# Mutating a minibinder against a DUF5615 domain-containing protein

Target, a DUF5615 domain-containing protein from unclassified Bacteroidota: MVPVLTDENLSGPIIQAIQQSEADLDLVRVQDIGLMGADDRRLLEWAAEQDRVLLTHDRETVPHFAYERIRRGEEVIGVVVIDDQVAPGQIVPKILSLIVQKDMDQFNNRVFFLSG

Starting binder, 72 residues: MDIEKEMGMKPPEEAKPIIEKLFKKFEKMSIEELDKKYDEAIKKKEKSEGLLKELYSNLSLIVIYLIHEKEQ

Here is the predicted structure of the unmutated complex.
Amino acid sequence: MVPVLTDENLSGPIIQAIQQSEADLDLVRVQDIGLMGADDRRLLEWAAEQDRVLLTHDRETVPHFAYERIRRGEEVIGVVVIDDQVAPGQIVPKILSLIVQKDMDQFNNRVFFLSG
Amino acid sequence: MDIEKEMGMKPPEEAKPIIEKLFKKFEKMSIEELDKKYDEAIKKKEKSEGLLKELYSNLSLIVIYLIHEKEQ
């Protein structure tokens, strides 16, 4: 399982369902590390420093900052952009399929989009 | 492929045919060509307002998606 960072906008029900399904998952929330309201570039830097995949609902800035980091040769462990219009029961299995069954090198320098 | 479903995009109805056409065109491009299309889309997005800005925002996301699909 890859360690994850969730941004402040990721749905609480999704986080709860993930943790109920995978109690051993190393999941850290932005709220838990005092980075609420931080610039998305800071979140991507922190995630890279901590070897974490970023889970987010943000489809506006996070994917662009991640791509721009990658093409500058800066590390992005991985970003998963999760559709916020999909019920947790439909999207959580897809999230778990990525983070439980894939190795870190399968995430490295990639942006994934998950939807229903 | 239904890009709206794959990416969770919800473009305006007026833009859907244009987005679909451009997706099929971009799908055939190399990563190098797509990287150039990303820069073009960002520049046009910054100069645009309203529906056109939204179109170029959607196109830039499509380019990111395609680049990462090709790297798999």

The target site combines a helical face (P63, H64, Y67, E68, I70, R71), a strand (R110 to F113) and loop residues including R59, D83 and Q85. The binder meets it with helices 1, 3 and 4 and a loop. All structures and outcomes here are computed predictions, untested by experiment.

Each variant is compared with the parent sequence, the best design so far.

## Y to W at position 38, S to F at 57, E to K at 71

Binder Y38 lies against the target's helical face and hydrogen-bonds to its E68. S57 grazes target E60, and E71 has a backbone hydrogen bond with target R110. The combination is predicted to impair binding severely. No reliable complex emerges to explain why.

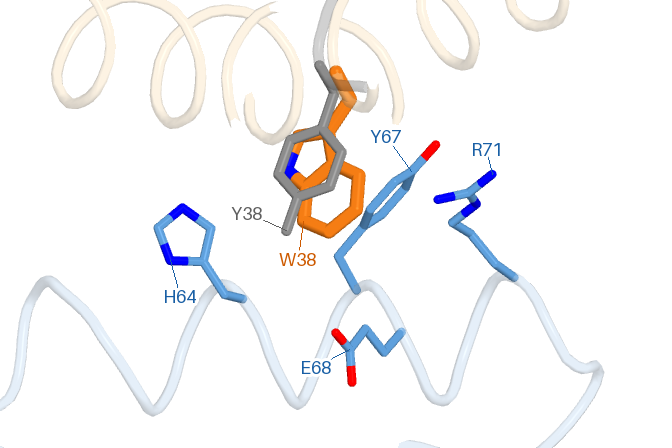
Y to W at position 38 beside target H64, Y67, E68 and R71, with the old side chain gray, the new orange and the target's blue. Only one of the repeated predictions is pictured each time, with dashes for its possible hydrogen bonds; only those that persist from model to model count as bonds in the text.

## G to R at position 8, E to D at 71

Binder loop residue G8 skims target R59, D83 and S115, while E71 bonds with target R110. This variant is annotated as affinity-lowering in the model. Its placement is uncertain, though the loop may need glycine's flexibility.

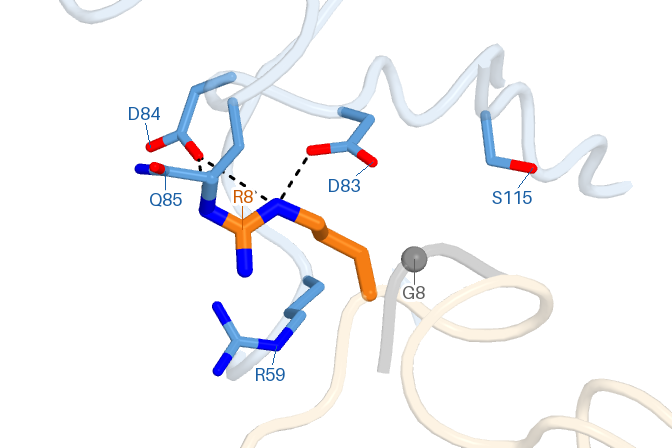
G to R at position 8 near target R59, D83 and S115.

## M to Y at position 7, M to F at 9, S to D at 57

Binder M7 rests on target F113 and has a backbone hydrogen bond with target R59. M9 and S57 brush target R59 and E60, respectively. If these mutations are introduced, the target is expected to find the binder a looser partner. The new contacts are unresolved, but two added rings may crowd this edge.

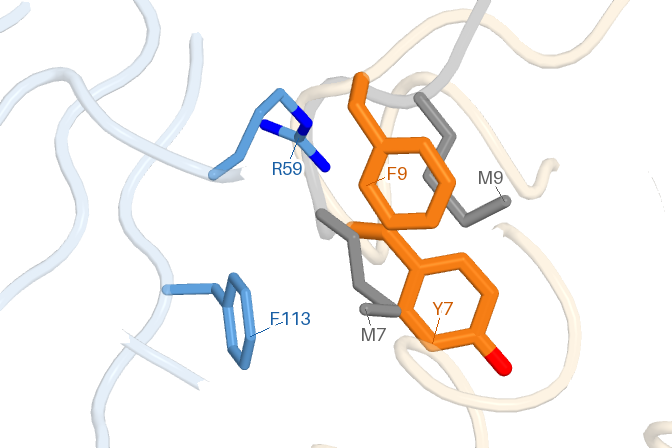
M to Y at position 7 and M to F at 9, overlaid on the parent's pose, near target R59 and F113.

## M to I at position 7, L to Y at 61, Y to F at 65

Binder M7 and Y65 both contact target F113, and L61 sits against target P63 and H64. Placed in the parent sequence, these mutations seem unfavorable to predicted binding. Without a dependable structure, the cause remains open.

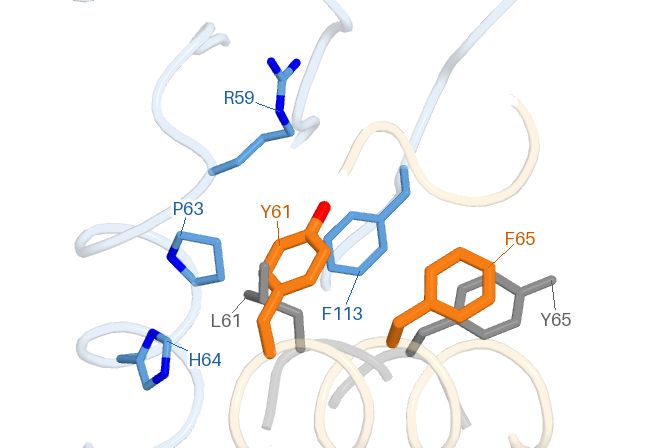
L to Y at position 61 and Y to F at 65 near target P63, H64 and F113.

## L to N at position 61, I to L at 67, Q to N at 72

On binder helix 4, L61 covers target P63 and H64, and I67 meets target Y67. Terminal Q72 grazes the target strand. The mutations are expected to lower affinity sharply. The geometry is uncertain, but polar asparagine plausibly replaces leucine's packing poorly.

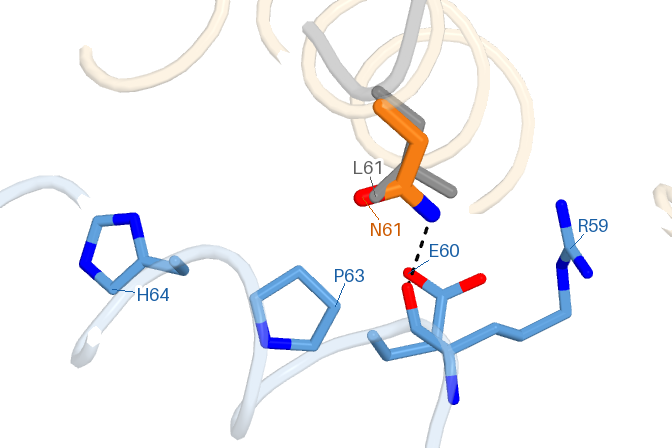
L to N at position 61 near target P63 and H64.

## M to I at position 9, Y to E at 38, I to L at 42

Binder Y38 spans the helical face, while M9 and I42 lightly touch target R59 and H64, respectively. In this model, the variant appears far worse at binding. No convincing complex forms, perhaps because glutamate removes a ring and puts negative charge near target E68.

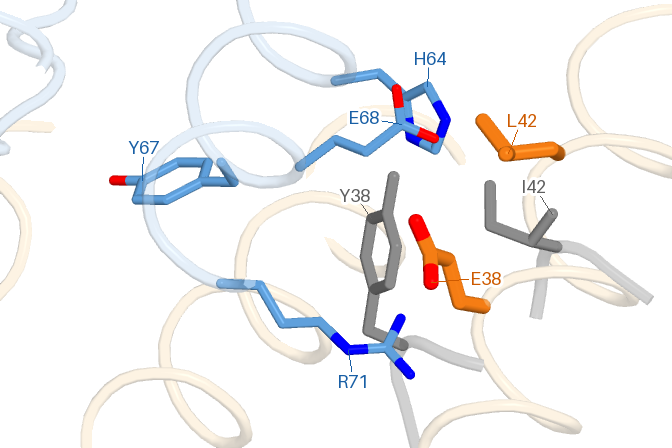
Y to E at position 38 and I to L at 42 near target H64, Y67, E68 and R71.

## K to N at position 5, M to N at 9, D to Q at 35

Binder K5 has a backbone hydrogen bond with target S115, and M9 brushes target R59. D35 hydrogen-bonds to target Y67 and pairs with target R71. This set greatly impairs computed binding. Neutral glutamine cannot keep that salt bridge, a possible cause, though no reliable structure confirms it.

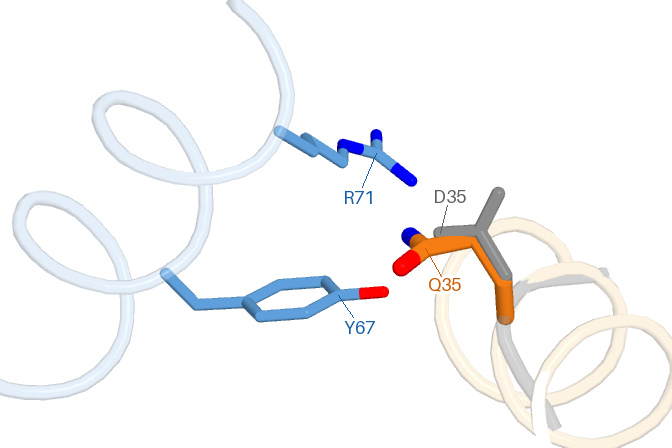
D to Q at position 35, overlaid on the parent's pose, near target Y67 and R71.

## E to M at position 6, L to F at 61, I to H at 67

Binder E6 skims target F113 and S115, while L61 and I67 lie against the helical face. The prediction classes this variant as affinity-lowering. Its contacts are uncertain, but rings may fit poorly where the two aliphatic side chains sit.

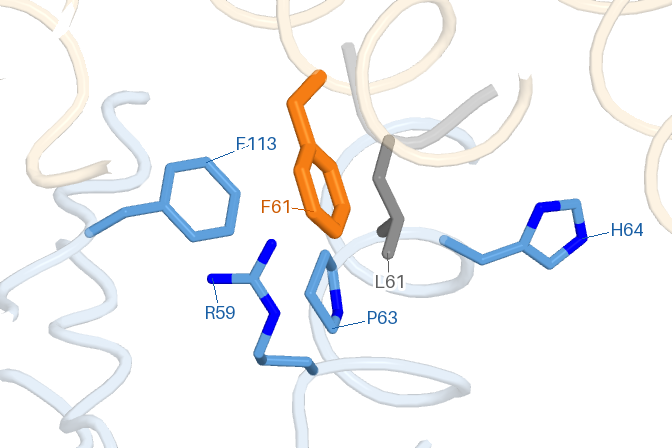
L to F at position 61 near target P63, H64 and F113.

## M to Q at position 7, E to K at 71

Binder M7 engages target R59 and F113, and E71 engages target R110. With these mutations, the binder is predicted to be a much looser partner. It cannot be placed confidently, though glutamine may suit target F113 less than hydrophobic methionine does.

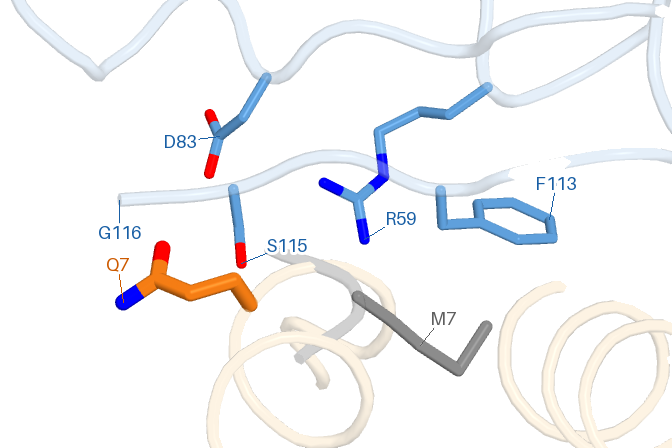
M to Q at position 7 near target R59 and F113.

## Y to W at position 38, H to T at 68, E to K at 71

Binder Y38 covers the helical face, H68 rests on target R110 and V111, and E71 bonds with target R110. Together, the mutations seem highly favorable to modelled binding, and this variant becomes the parent sequence.

W38 lies against target H64, Y67 and R71. T68 keeps the strand packing and hydrogen-bonds to the backbone of target V111, as K71 does to that of target N109. Target H64 trades binder S60, L61 and I64 for I42. Binder L61 reaches target F113, and K45 pairs with target E60.

The first variant also carries W38 and K71, so the difference lies in adding T68, keeping S57, or both. Threonine's short side chain and hydroxyl plausibly suit the strand's backbone.

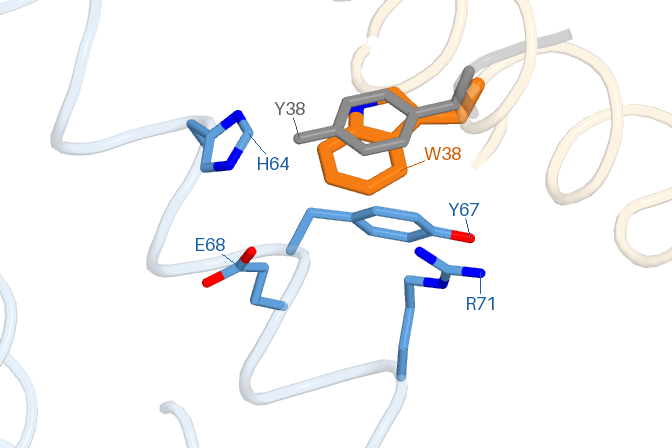
Y to W at position 38 beside target H64, Y67, E68 and R71.

## M to I at position 9, E to Q at 20

Binder M9 grazes target R59, and E20, on helix 2, has no lasting target contact. The pair is expected to raise affinity, and both mutations carry forward. Neither new residue steadily touches the target, and the bonds from M7 to target R59 and K45 to target E60 disappear. The contacts do not explain the gain.

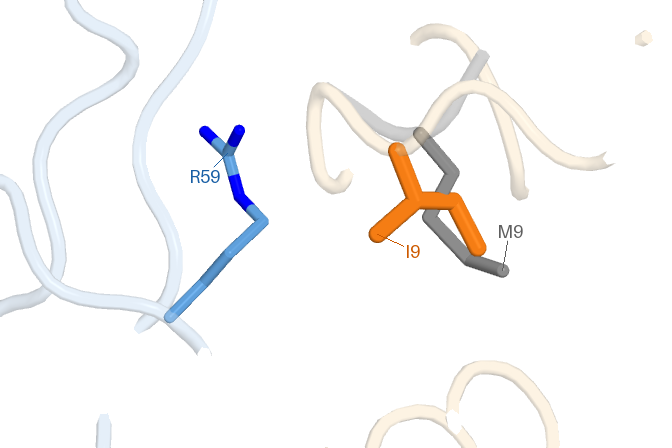
M to I at position 9 near target R59.

## K to L at position 5, K to R at 10, D to E at 39

In the current parent, K5 and K10 only brush target S115 and Q85, respectively, while D39 forms a salt bridge with target R71. In this model, the variant appears better at binding, and it becomes the parent sequence.

R10 forms a salt bridge with target D83 and both packs against and hydrogen-bonds to target Q85. E39 keeps its bridge, L5 stays peripheral, and M7 regains its bond with target R59. Arginine's broad guanidinium group can serve two partners, a likely contribution, though it is not tested alone.

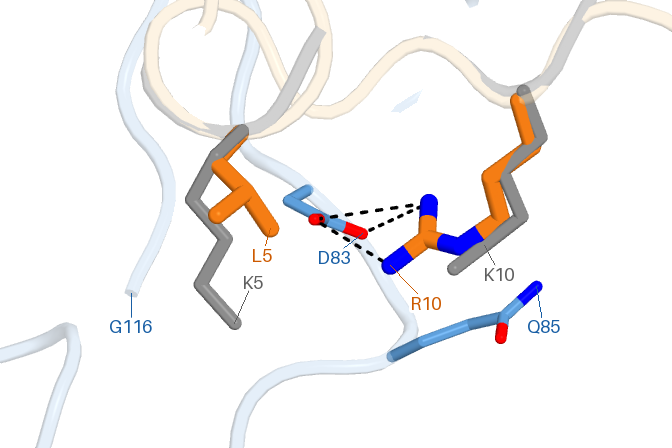
K to R at position 10 and K to L at 5 near target D83, Q85 and G116.

## R to E at position 10, I to N at 42, L to Y at 61

Binder R10 holds target D83 and Q85, I42 meets target H64, and L61 contacts target P63 and F113. These mutations severely impair predicted binding. No dependable complex results, and repulsion between E10 and target D83 is one possible reason.

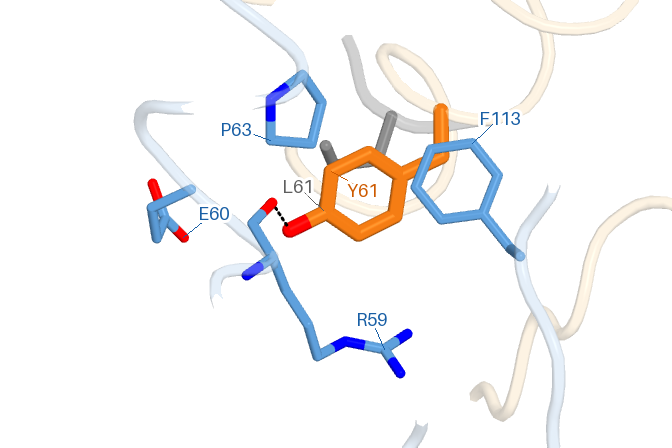
L to Y at position 61 near target P63 and F113.

## R to K at position 10, D to K at 35, L to F at 61

Binder R10 and D35 pair with target D83 and R71, respectively, and L61 touches target P63 and F113. The variant is annotated as strongly affinity-lowering in the model. Its placement is unresolved, but K35 would probably repel target R71.

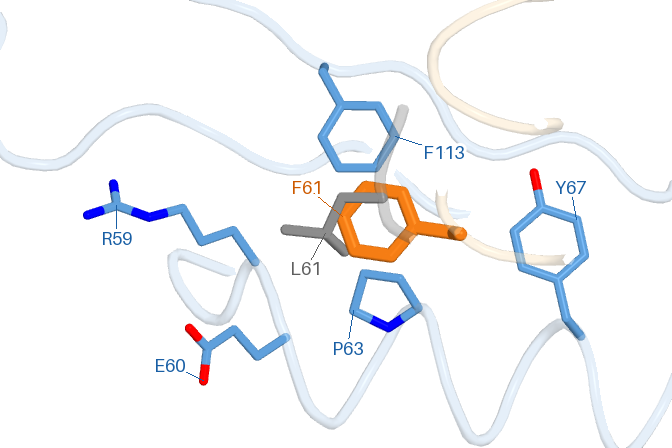
L to F at position 61 near target P63, Y67 and F113.

## E to S at position 6, L to V at 61, K to R at 71

Binder E6 skims target F113 and S115, L61 spans target P63 and F113, and K71 engages target N109 and R110. If these mutations are made, the target is expected to find the binder a looser partner.

S6 stays peripheral, V61 loses target P63, and binder R71 only grazes target I70 and N109. T68 loses target F112, although E39 gains packing against target R71. Valine's shorter reach and the missing hydrogen bond to target N109 may both contribute.

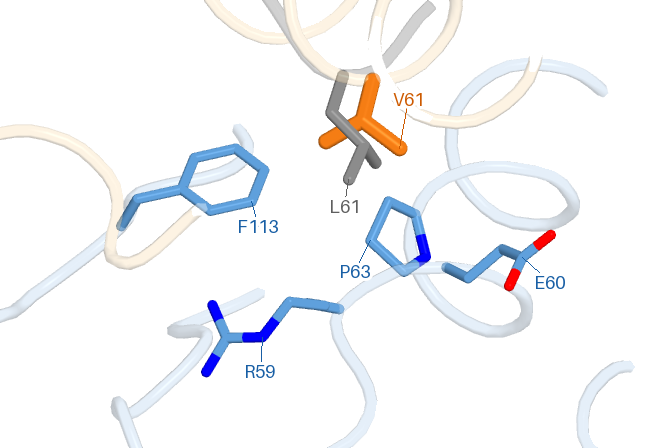
L to V at position 61 near target P63 and F113.

## D to G at position 35, I to Y at 64, K to E at 71

Binder D35 bonds with target Y67 and R71, I64 nestles among target P63, Y67 and V111, and K71 engages target N109 and R110. In the parent sequence, this set seems very unfavorable to computed binding. The structure is uncertain, but glycine removes a carboxylate and tyrosine may overfill isoleucine's space.

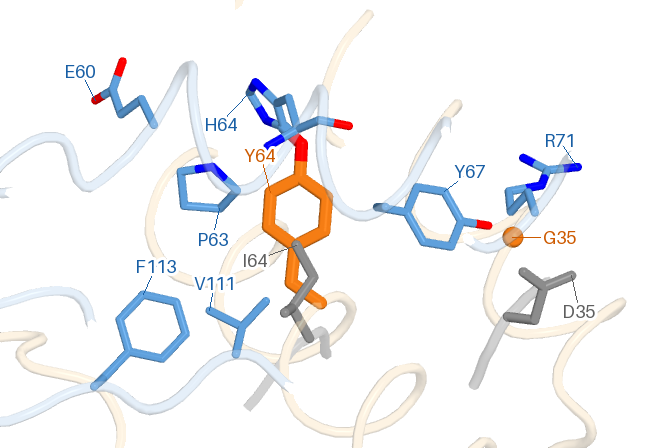
I to Y at position 64 and D to G at 35 near target P63, Y67, R71 and V111.

## Final design

The best design overall is: MDIELEMGIRPPEEAKPIIQKLFKKFEKMSIEELDKKWEEAIKKKEKSEGLLKELYSNLSLIVIYLITEKKQ

It carries L5, I9, R10, Q20, W38, E39, T68 and K71. Its interface is confidently modelled, and it is predicted to bind far better than the starting binder.

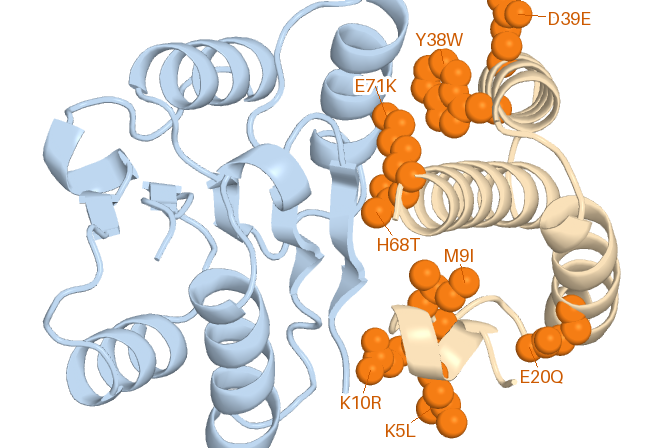
The final complex, with the target pale blue, the binder pale orange and mutated side chains as orange spheres.

## What this target wants from a binder

On the helical face, the predictions favor an aromatic residue at binder position 38, with acids at 35 and 39 for target R71. They favor hydrophobic packing from binder M7, L61, I64, Y65 and I67 across target P63, Y67, V111 and F113. At the edges, they favor arginine at 10 for target D83 and Q85, and threonine at 68 and lysine at 71 for hydrogen bonds to the target backbone.

The predictions argue against placing like charges opposite target D83, E68 or R71, and every variant replacing binder M7, D35 or L61 fares worse. Because mutations always come in groups, these single-position preferences remain inferences.